The target was YdgC, an uncharacterized HTH-type transcriptional regulator from Bacillus subtilis.

Target sequence: MKSKGVESRKRLLKAAANEFSVRGFHDAKVSEIVKKAGFTQPSFYLYFQSKEAIFAELITDFHSRVRKLTESLLLENGLNTEDVSKRVLLAVETVFQFLDEDKDLTKIGFFLNPEAKQMKKDLAMVLKENLEAEQRLGYFHSELDMETVAECLVGMIEHLTESFLLTGIKDPASLAAEVVNLLIYGMLPKGNDVR

Starting minibinder sequence: SRNSRLLAEIRDRLAELAGKLEGIDIKEDLDANMDELSESMEEFDDVVKAAGSLTPEEKELAKAVKALVDKAVQIYREKMAALAQ

Computed backbone of the complex, before any changes:
Amino acid sequence: MKSKGVESRKRLLKAAANEFSVRGFHDAKVSEIVKKAGFTQPSFYLYFQSKEAIFAELITDFHSRVRKLTESLLLENGLNTEDVSKRVLLAVETVFQFLDEDKDLTKIGFFLNPEAKQMKKDLAMVLKENLEAEQRLGYFHSELDMETVAECLVGMIEHLTESFLLTGIKDPASLAAEVVNLLIYGMLPKGNDVR
Amino acid sequence: SRNSRLLAEIRDRLAELAGKLEGIDIKEDLDANMDELSESMEEFDDVVKAAGSLTPEEKELAKAVKALVDKAVQIYREKMAALAQ
């Protein structure tokens, strides 16, 4: 049955993600993956060709999901400045929530992935396209180089995920608030003495 | 080299395991053969990790190992499908 095969495959993927995130690729063993998923070693090969194949699938799944999420965060026309600010906060928080929801997959996709550099370039390009469209709508300073902004955001989100999110030191809402406060207001104090 | 010998031994063992699968029609024996294949692949992973990087000869042996695993997995799937009939 299609649904039984899909469910078995899903259980193996989940168990594999945990094993890879805990031990890394080389130390993870098919024997432990199948034990964790409640299967036998031979049954693994009914679904996946190799340890490499299941690892590559996890990476592809992560990349696809993050890319689609990034595309979906494009802001619509007709927002005022206050609405833009709130929507930027919601967008950044949504990204951190996604990354926090499946910490094993996030660790694999960003930090164990041998192709992470190419994935980050792809995500930065998608984000750049969104930011350029939003800049054309008048939501952001026309002087900003959105290629640079996108690279900064990808780098910032990745590093904060490693340093604070996956470690449990800060939650998605806290990180998003801190990032967006920095982006919108900068480091200088507000008030009459901004000269 | 030591890594070349270990990889060649793993390749030869996988060739034997893949060859044995052709003649097996009992589920328990198919599964036992695949257990041995999985153990050999864990040894393969250990050699590759310990080497850090592979010489060109070692890379060719690693490609041969992976090709034999692919062949064995395909035979196993075909045999299991036939048993389900």

Every structure and effect reported here came from a model's prediction of the interface, not from measurement.

## Leucine at position 42

Leucine in place of Glu42, in the binder's second helix, was predicted to be strongly deleterious. The glutamate had rested against target Lys29 and hydrogen-bonded to target Ser31. Leucine cannot form that bond, which may explain why the model could no longer place the binder reliably. The starting design remained the baseline.

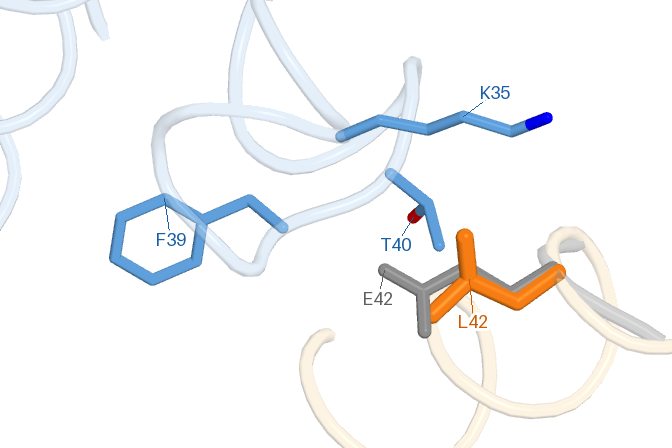
Leucine (orange) in place of Glu42 (gray), with the old binder laid onto the new pose and target Lys35, Phe39 and Thr40 in blue. In every panel, a dashed line is a polar contact in that particular model; the text goes by what most predictions agree on, which may be fewer bonds.

## Aspartate at position 42

Aspartate in place of Glu42 was predicted to be neutral. The shorter acid still met target Lys29, although the bond to target Ser31 was lost, as was that between binder Ser38 and target Gln41. Keeping a carboxylate near the lysine apparently sufficed in this background. The baseline was unchanged.

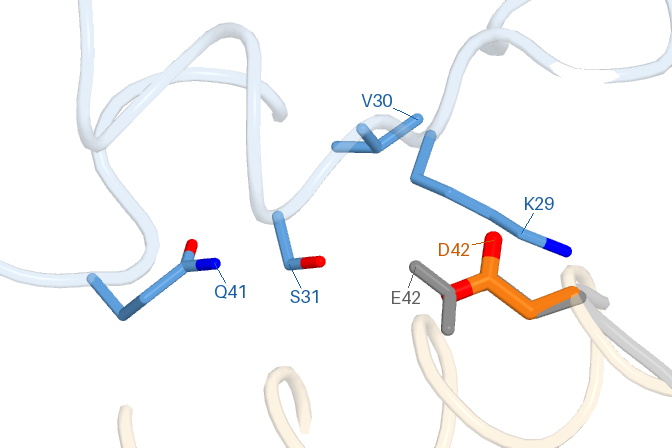
Aspartate in place of Glu42, with target Lys29, Val30, Ser31 and Gln41.

## Alanine at position 49

With alanine in place of Lys49, in the second helix, the mutant scored level with the baseline and was not retained. The lysine had lain against target His26 and Asp27, forming a salt bridge with the latter, whereas alanine only grazed His26. That bridge was either dispensable or offset by a new one between binder Lys66 and target Glu52.

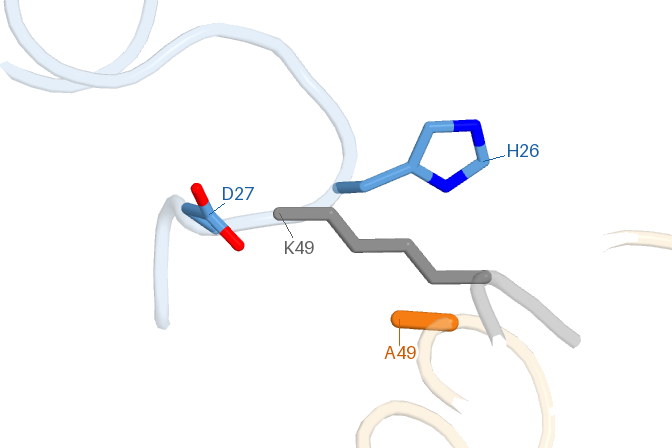
Alanine in place of Lys49, with target His26 and Asp27.

## Asparagine at position 74

Asparagine in place of Gln74, in the third helix, was predicted to strengthen binding. Glutamine had made no persistent contact, but asparagine hydrogen-bonded to target Gln49, while binder Asp70 gave up a bond to that residue. Shortening the side chain by a methylene probably positioned the amide better. This mutant became the baseline.

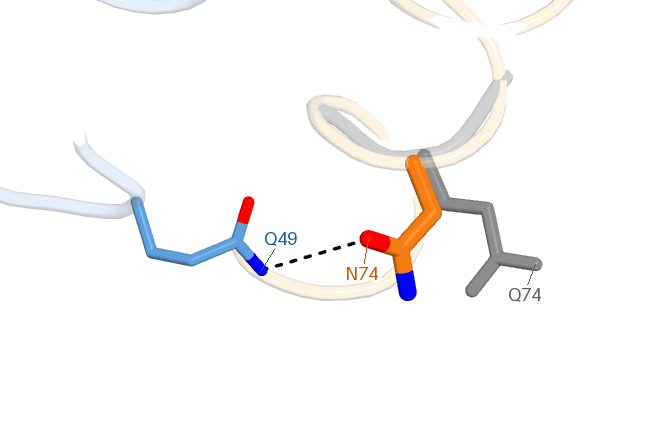
Asparagine in place of Gln74, with target Gln49.

## Threonine at position 77

Threonine in place of Arg77, also in the third helix, made the design far less likely to bind, by the model. Arginine had reached across to the target, hydrogen-bonding to the Tyr45 backbone and to Gln49 and lying against Leu46. The mutant had no dependable binding arrangement, plausibly because a short, branched side chain could not span the gap. Arginine was kept.

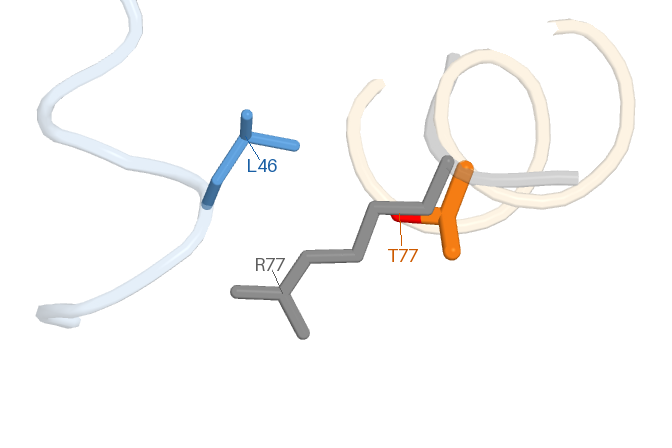
Threonine in place of Arg77, with the old binder laid onto the new pose and target Leu46 drawn.

## Glutamine at position 35

The mutant with glutamine in place of Asp35, in the second helix, scored above the baseline. Aspartate had hydrogen-bonded to target Gln41 and touched target Pro42; glutamine kept the bond and lay along Gln41 instead. Binder Ser38 also gained packing and a hydrogen bond with target Tyr45, which binder Leu37 ceased to touch. The longer, neutral amide may have fitted this uncharged patch better, and it was carried forward alongside Asn74.

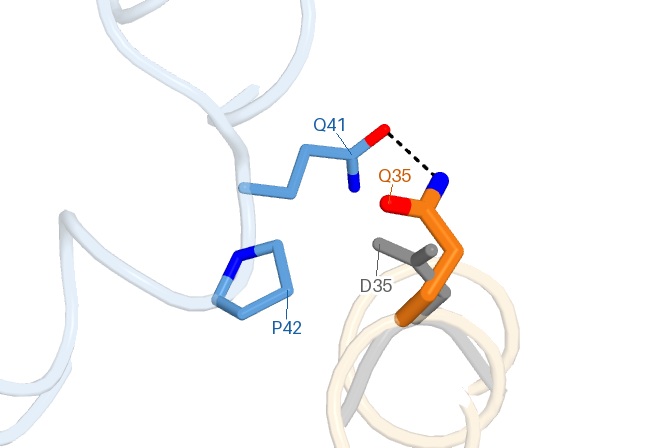
Glutamine in place of Asp35, with target Gln41 and Pro42.

## Histidine at position 35

Histidine in place of Gln35 was predicted to weaken binding. It preserved the bond to target Gln41 but leaned on target Pro42, as aspartate had. Despite some gains elsewhere, hydrogen bonds from binder Ser38 to target Tyr45 and from binder Asp70 to target Gln49 disappeared. The rigid ring perhaps followed Gln41 less well than the flexible glutamine, which stayed.

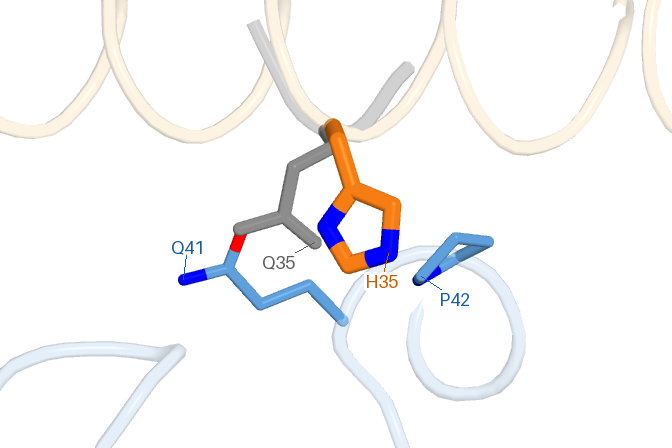
Histidine in place of Gln35, with target Gln41 and Pro42.

## Asparagine at position 70

Asparagine in place of Asp70, in the third helix, left predicted binding essentially unchanged. In the current baseline, aspartate made both backbone and side-chain hydrogen bonds with target Gln49, and asparagine kept only the backbone bond. The charge therefore seemed unimportant, and the mutation was not adopted.

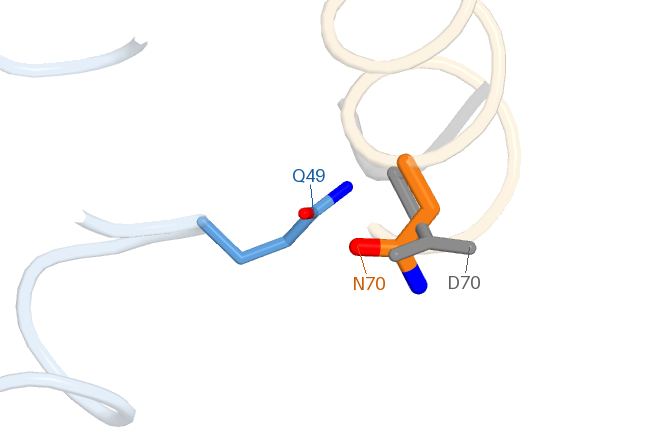
Asparagine in place of Asp70, with target Gln49.

## Phenylalanine at position 76

With phenylalanine in place of Tyr76, in the third helix, the mutant was expected to be a much weaker binder. The ring still covered target Pro42 and Leu46 and now met Tyr45 too, so local contacts did not explain the decline. Farther away, binder Gln35 lost its hold on target Gln41, and binder Ser38 its bond to target Tyr45, suggesting a shift of the second helix. Tyrosine was retained.

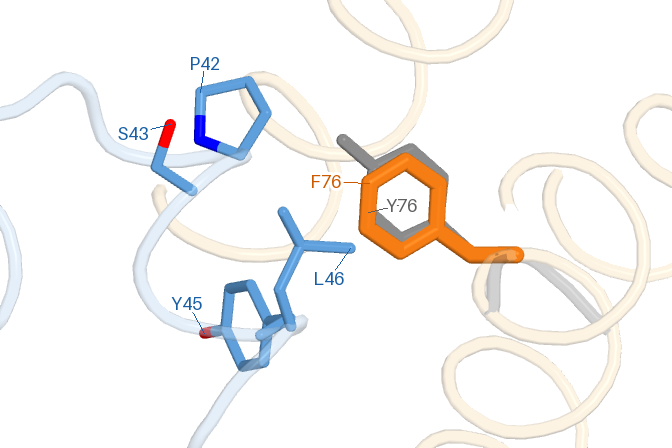
Phenylalanine in place of Tyr76, with target Pro42, Ser43, Tyr45 and Leu46.

## Arginine at position 69

Arginine in place of Val69, in the third helix, was predicted to be beneficial. Valine had merely brushed target Gln49, whereas arginine extended over target Ser50 to form a salt bridge with Glu52. Binder Asp45 also no longer sat close to that like-charged glutamate. Better charge pairing presumably outweighed the loss of the bond between binder Ser38 and target Tyr45. Arg69 joined Gln35 and Asn74 in the baseline.

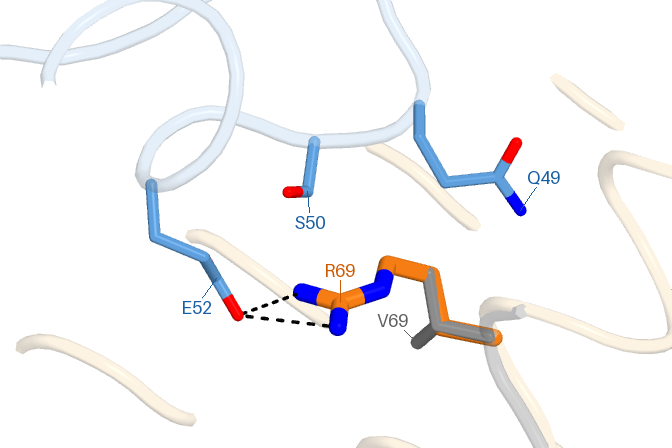
Arginine in place of Val69, with target Gln49, Ser50 and Glu52.

## Aspartate at position 42, with Arg69

On this baseline, the mutant with aspartate in place of Glu42 scored lower and was set aside. Glutamate now hydrogen-bonded to the backbone of target Val30 and Ser31 as well as to the serine side chain. Aspartate kept the side-chain bond and the contact with target Lys29 but lost the backbone bonds, and binder Gln35 lost its bond to target Gln41. Unlike in the starting design, the extra reach of glutamate appeared to matter.

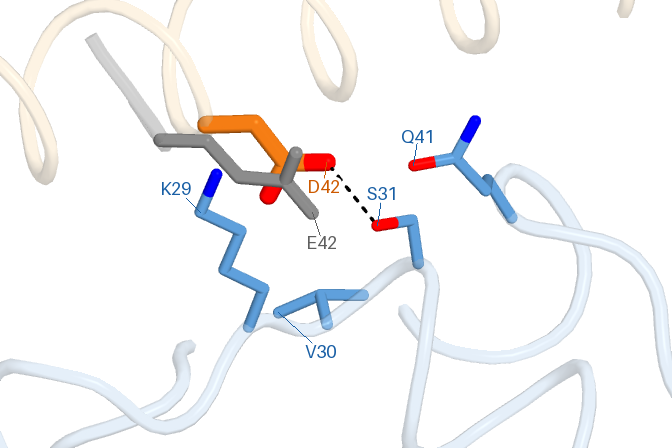
Aspartate in place of Glu42, with target Lys29, Val30, Ser31 and Gln41.

## Phenylalanine at position 76, with Arg69

Phenylalanine in place of Tyr76 was this time predicted to be neutral. The ring again added target Tyr45 to its contacts with Pro42 and Leu46, but binder Gln35 now held on to target Gln41. The earlier penalty thus seemed to reflect the surrounding interface more than a fixed need for the hydroxyl. The baseline kept tyrosine.

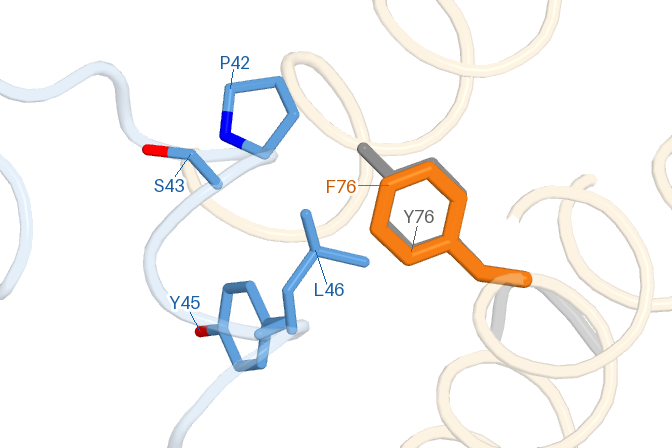
Phenylalanine in place of Tyr76, with target Pro42, Ser43, Tyr45 and Leu46.

## Tyrosine at position 46

Tyrosine in place of Asp46, in the second helix, left the design about as likely to bind, by the model. Aspartate had only skimmed target Lys29, and tyrosine found no lasting partner, as might be expected at the rim of an interface. The mutation was dropped.

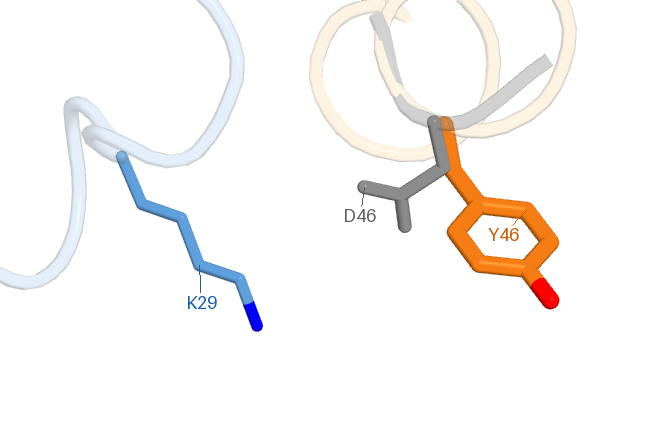
Tyrosine in place of Asp46, with target Lys29.

## Alanine at position 24

The mutant carrying alanine in place of Ile24, in a binder loop, scored on a par with the baseline and did not replace it. Neither residue steadily engaged the target. Binder Ser38 regained its bond to target Tyr45 and binder Gln35 left target Pro42, with no evident net effect.

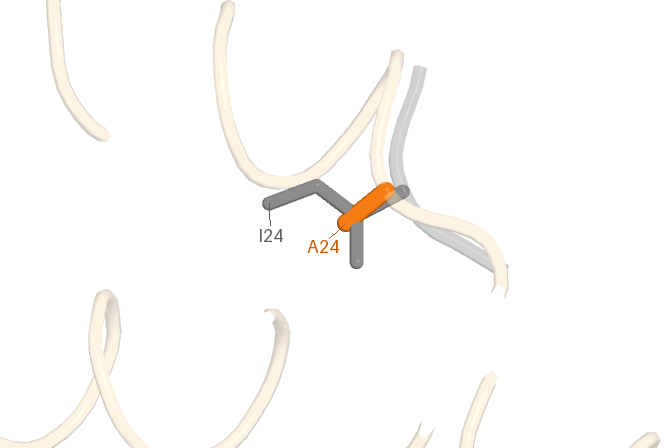
Alanine in place of Ile24, with no target residue near enough to be drawn.

## Leucine at position 34

Leucine in place of Met34, in the second helix, was predicted neither to strengthen nor to weaken binding. Both side chains nestled against target Pro42 and Tyr45, suggesting that these rings accepted either hydrophobic partner of similar size. Methionine remained.

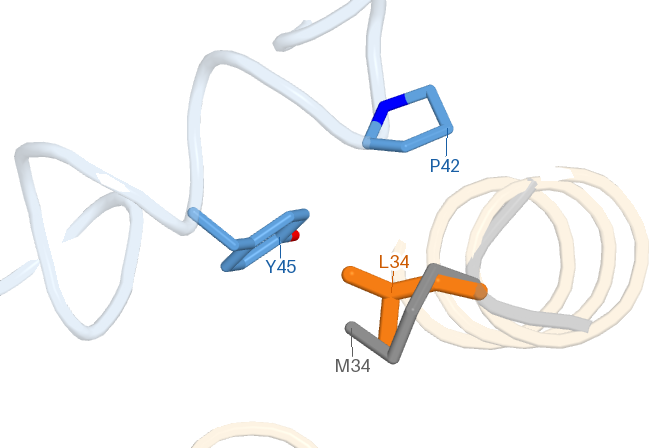
Leucine in place of Met34, with target Pro42 and Tyr45.

## Glutamine at position 73

Glutamine in place of Val73, in the third helix, was predicted to weaken binding severely. Valine had sat against target Tyr45 and Gln49; glutamine did too, and added hydrogen bonds to the Tyr45 backbone and to Gln49. However, binder Asn74 lost its own bond to Gln49, and packing shifted around target Pro42 and Tyr45. The larger, polar side chain may have disturbed its neighbours and been costly to bury. Valine was kept.

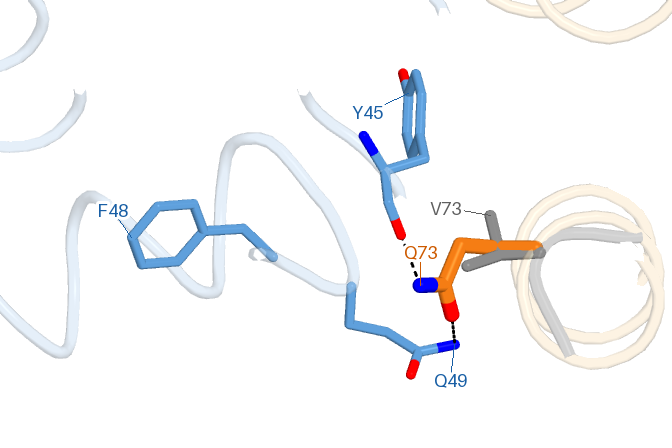
Glutamine in place of Val73, with target Tyr45, Phe48 and Gln49.

## Glycine at position 49

With glycine in place of Lys49, the mutant was expected to bind about as well as the baseline, which stood. The salt bridge to target Asp27 vanished, leaving only a glancing contact with target His26. No compensating contact appeared, in contrast to the alanine mutant, so the lysine probably contributed little.

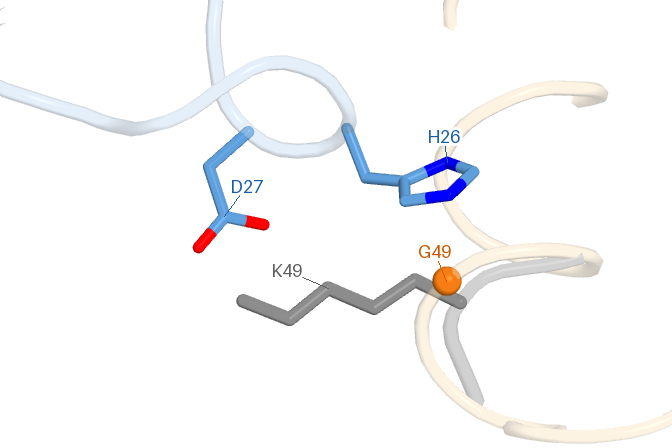
Glycine in place of Lys49, with target His26 and Asp27.

## Glutamine at position 77

Glutamine in place of Arg77 was predicted to be neutral and was not carried forward. It gave up target Leu46 and Gln49 but preserved the hydrogen bond to the Tyr45 backbone, while binder Tyr76 gained a bond to the backbone of target Pro42. Taken with the threonine mutant, this suggested that reaching the target backbone mattered more than positive charge.

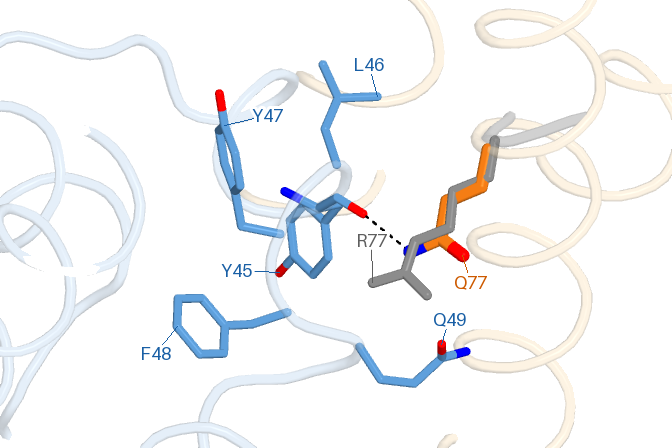
Glutamine in place of Arg77, with target Tyr45, Leu46, Tyr47, Phe48 and Gln49.

## The preferred design and its interface

The highest-ranked variant combined glutamine in place of Asp35, arginine in place of Val69 and asparagine in place of Gln74. It was predicted to be a far stronger binder than the starting design, and its interface was modelled with confidence.

Final sequence: SRNSRLLAEIRDRLAELAGKLEGIDIKEDLDANMQELSESMEEFDDVVKAAGSLTPEEKELAKAVKALRDKAVNIYREKMAALAQ

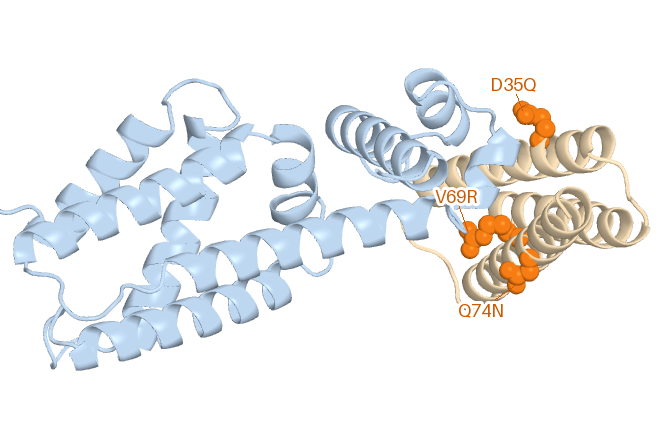
The final complex, with the target pale blue, the binder pale orange and the side chains that differ from the start as orange spheres.

Overall, the predictions favored a binder whose second and third helices covered target Pro42, Tyr45 and Leu46 with the largely nonpolar Met34, Val73, Tyr76 and Met80. Binder position 34 accepted methionine or leucine, position 73 preferred compact valine to glutamine, and tyrosine was the safer aromatic at position 76. Met80 was not varied.

Around that patch, the model favored polar binder side chains of suitable length: glutamine at 35 for target Gln41, glutamate at 42 for target Val30 and Ser31, arginine at 69 for target Glu52, asparagine at 74 for target Gln49, and a long hydrogen-bond donor at 77 for the backbone of target Tyr45. Binder positions 24, 46, 49 and 70 tolerated the mutations tried. The predictions argued against replacing Glu42 with a hydrophobic or shorter residue, placing histidine at 35 or a short, branched residue at 77, and putting a larger polar side chain at 73, even one that formed hydrogen bonds of its own.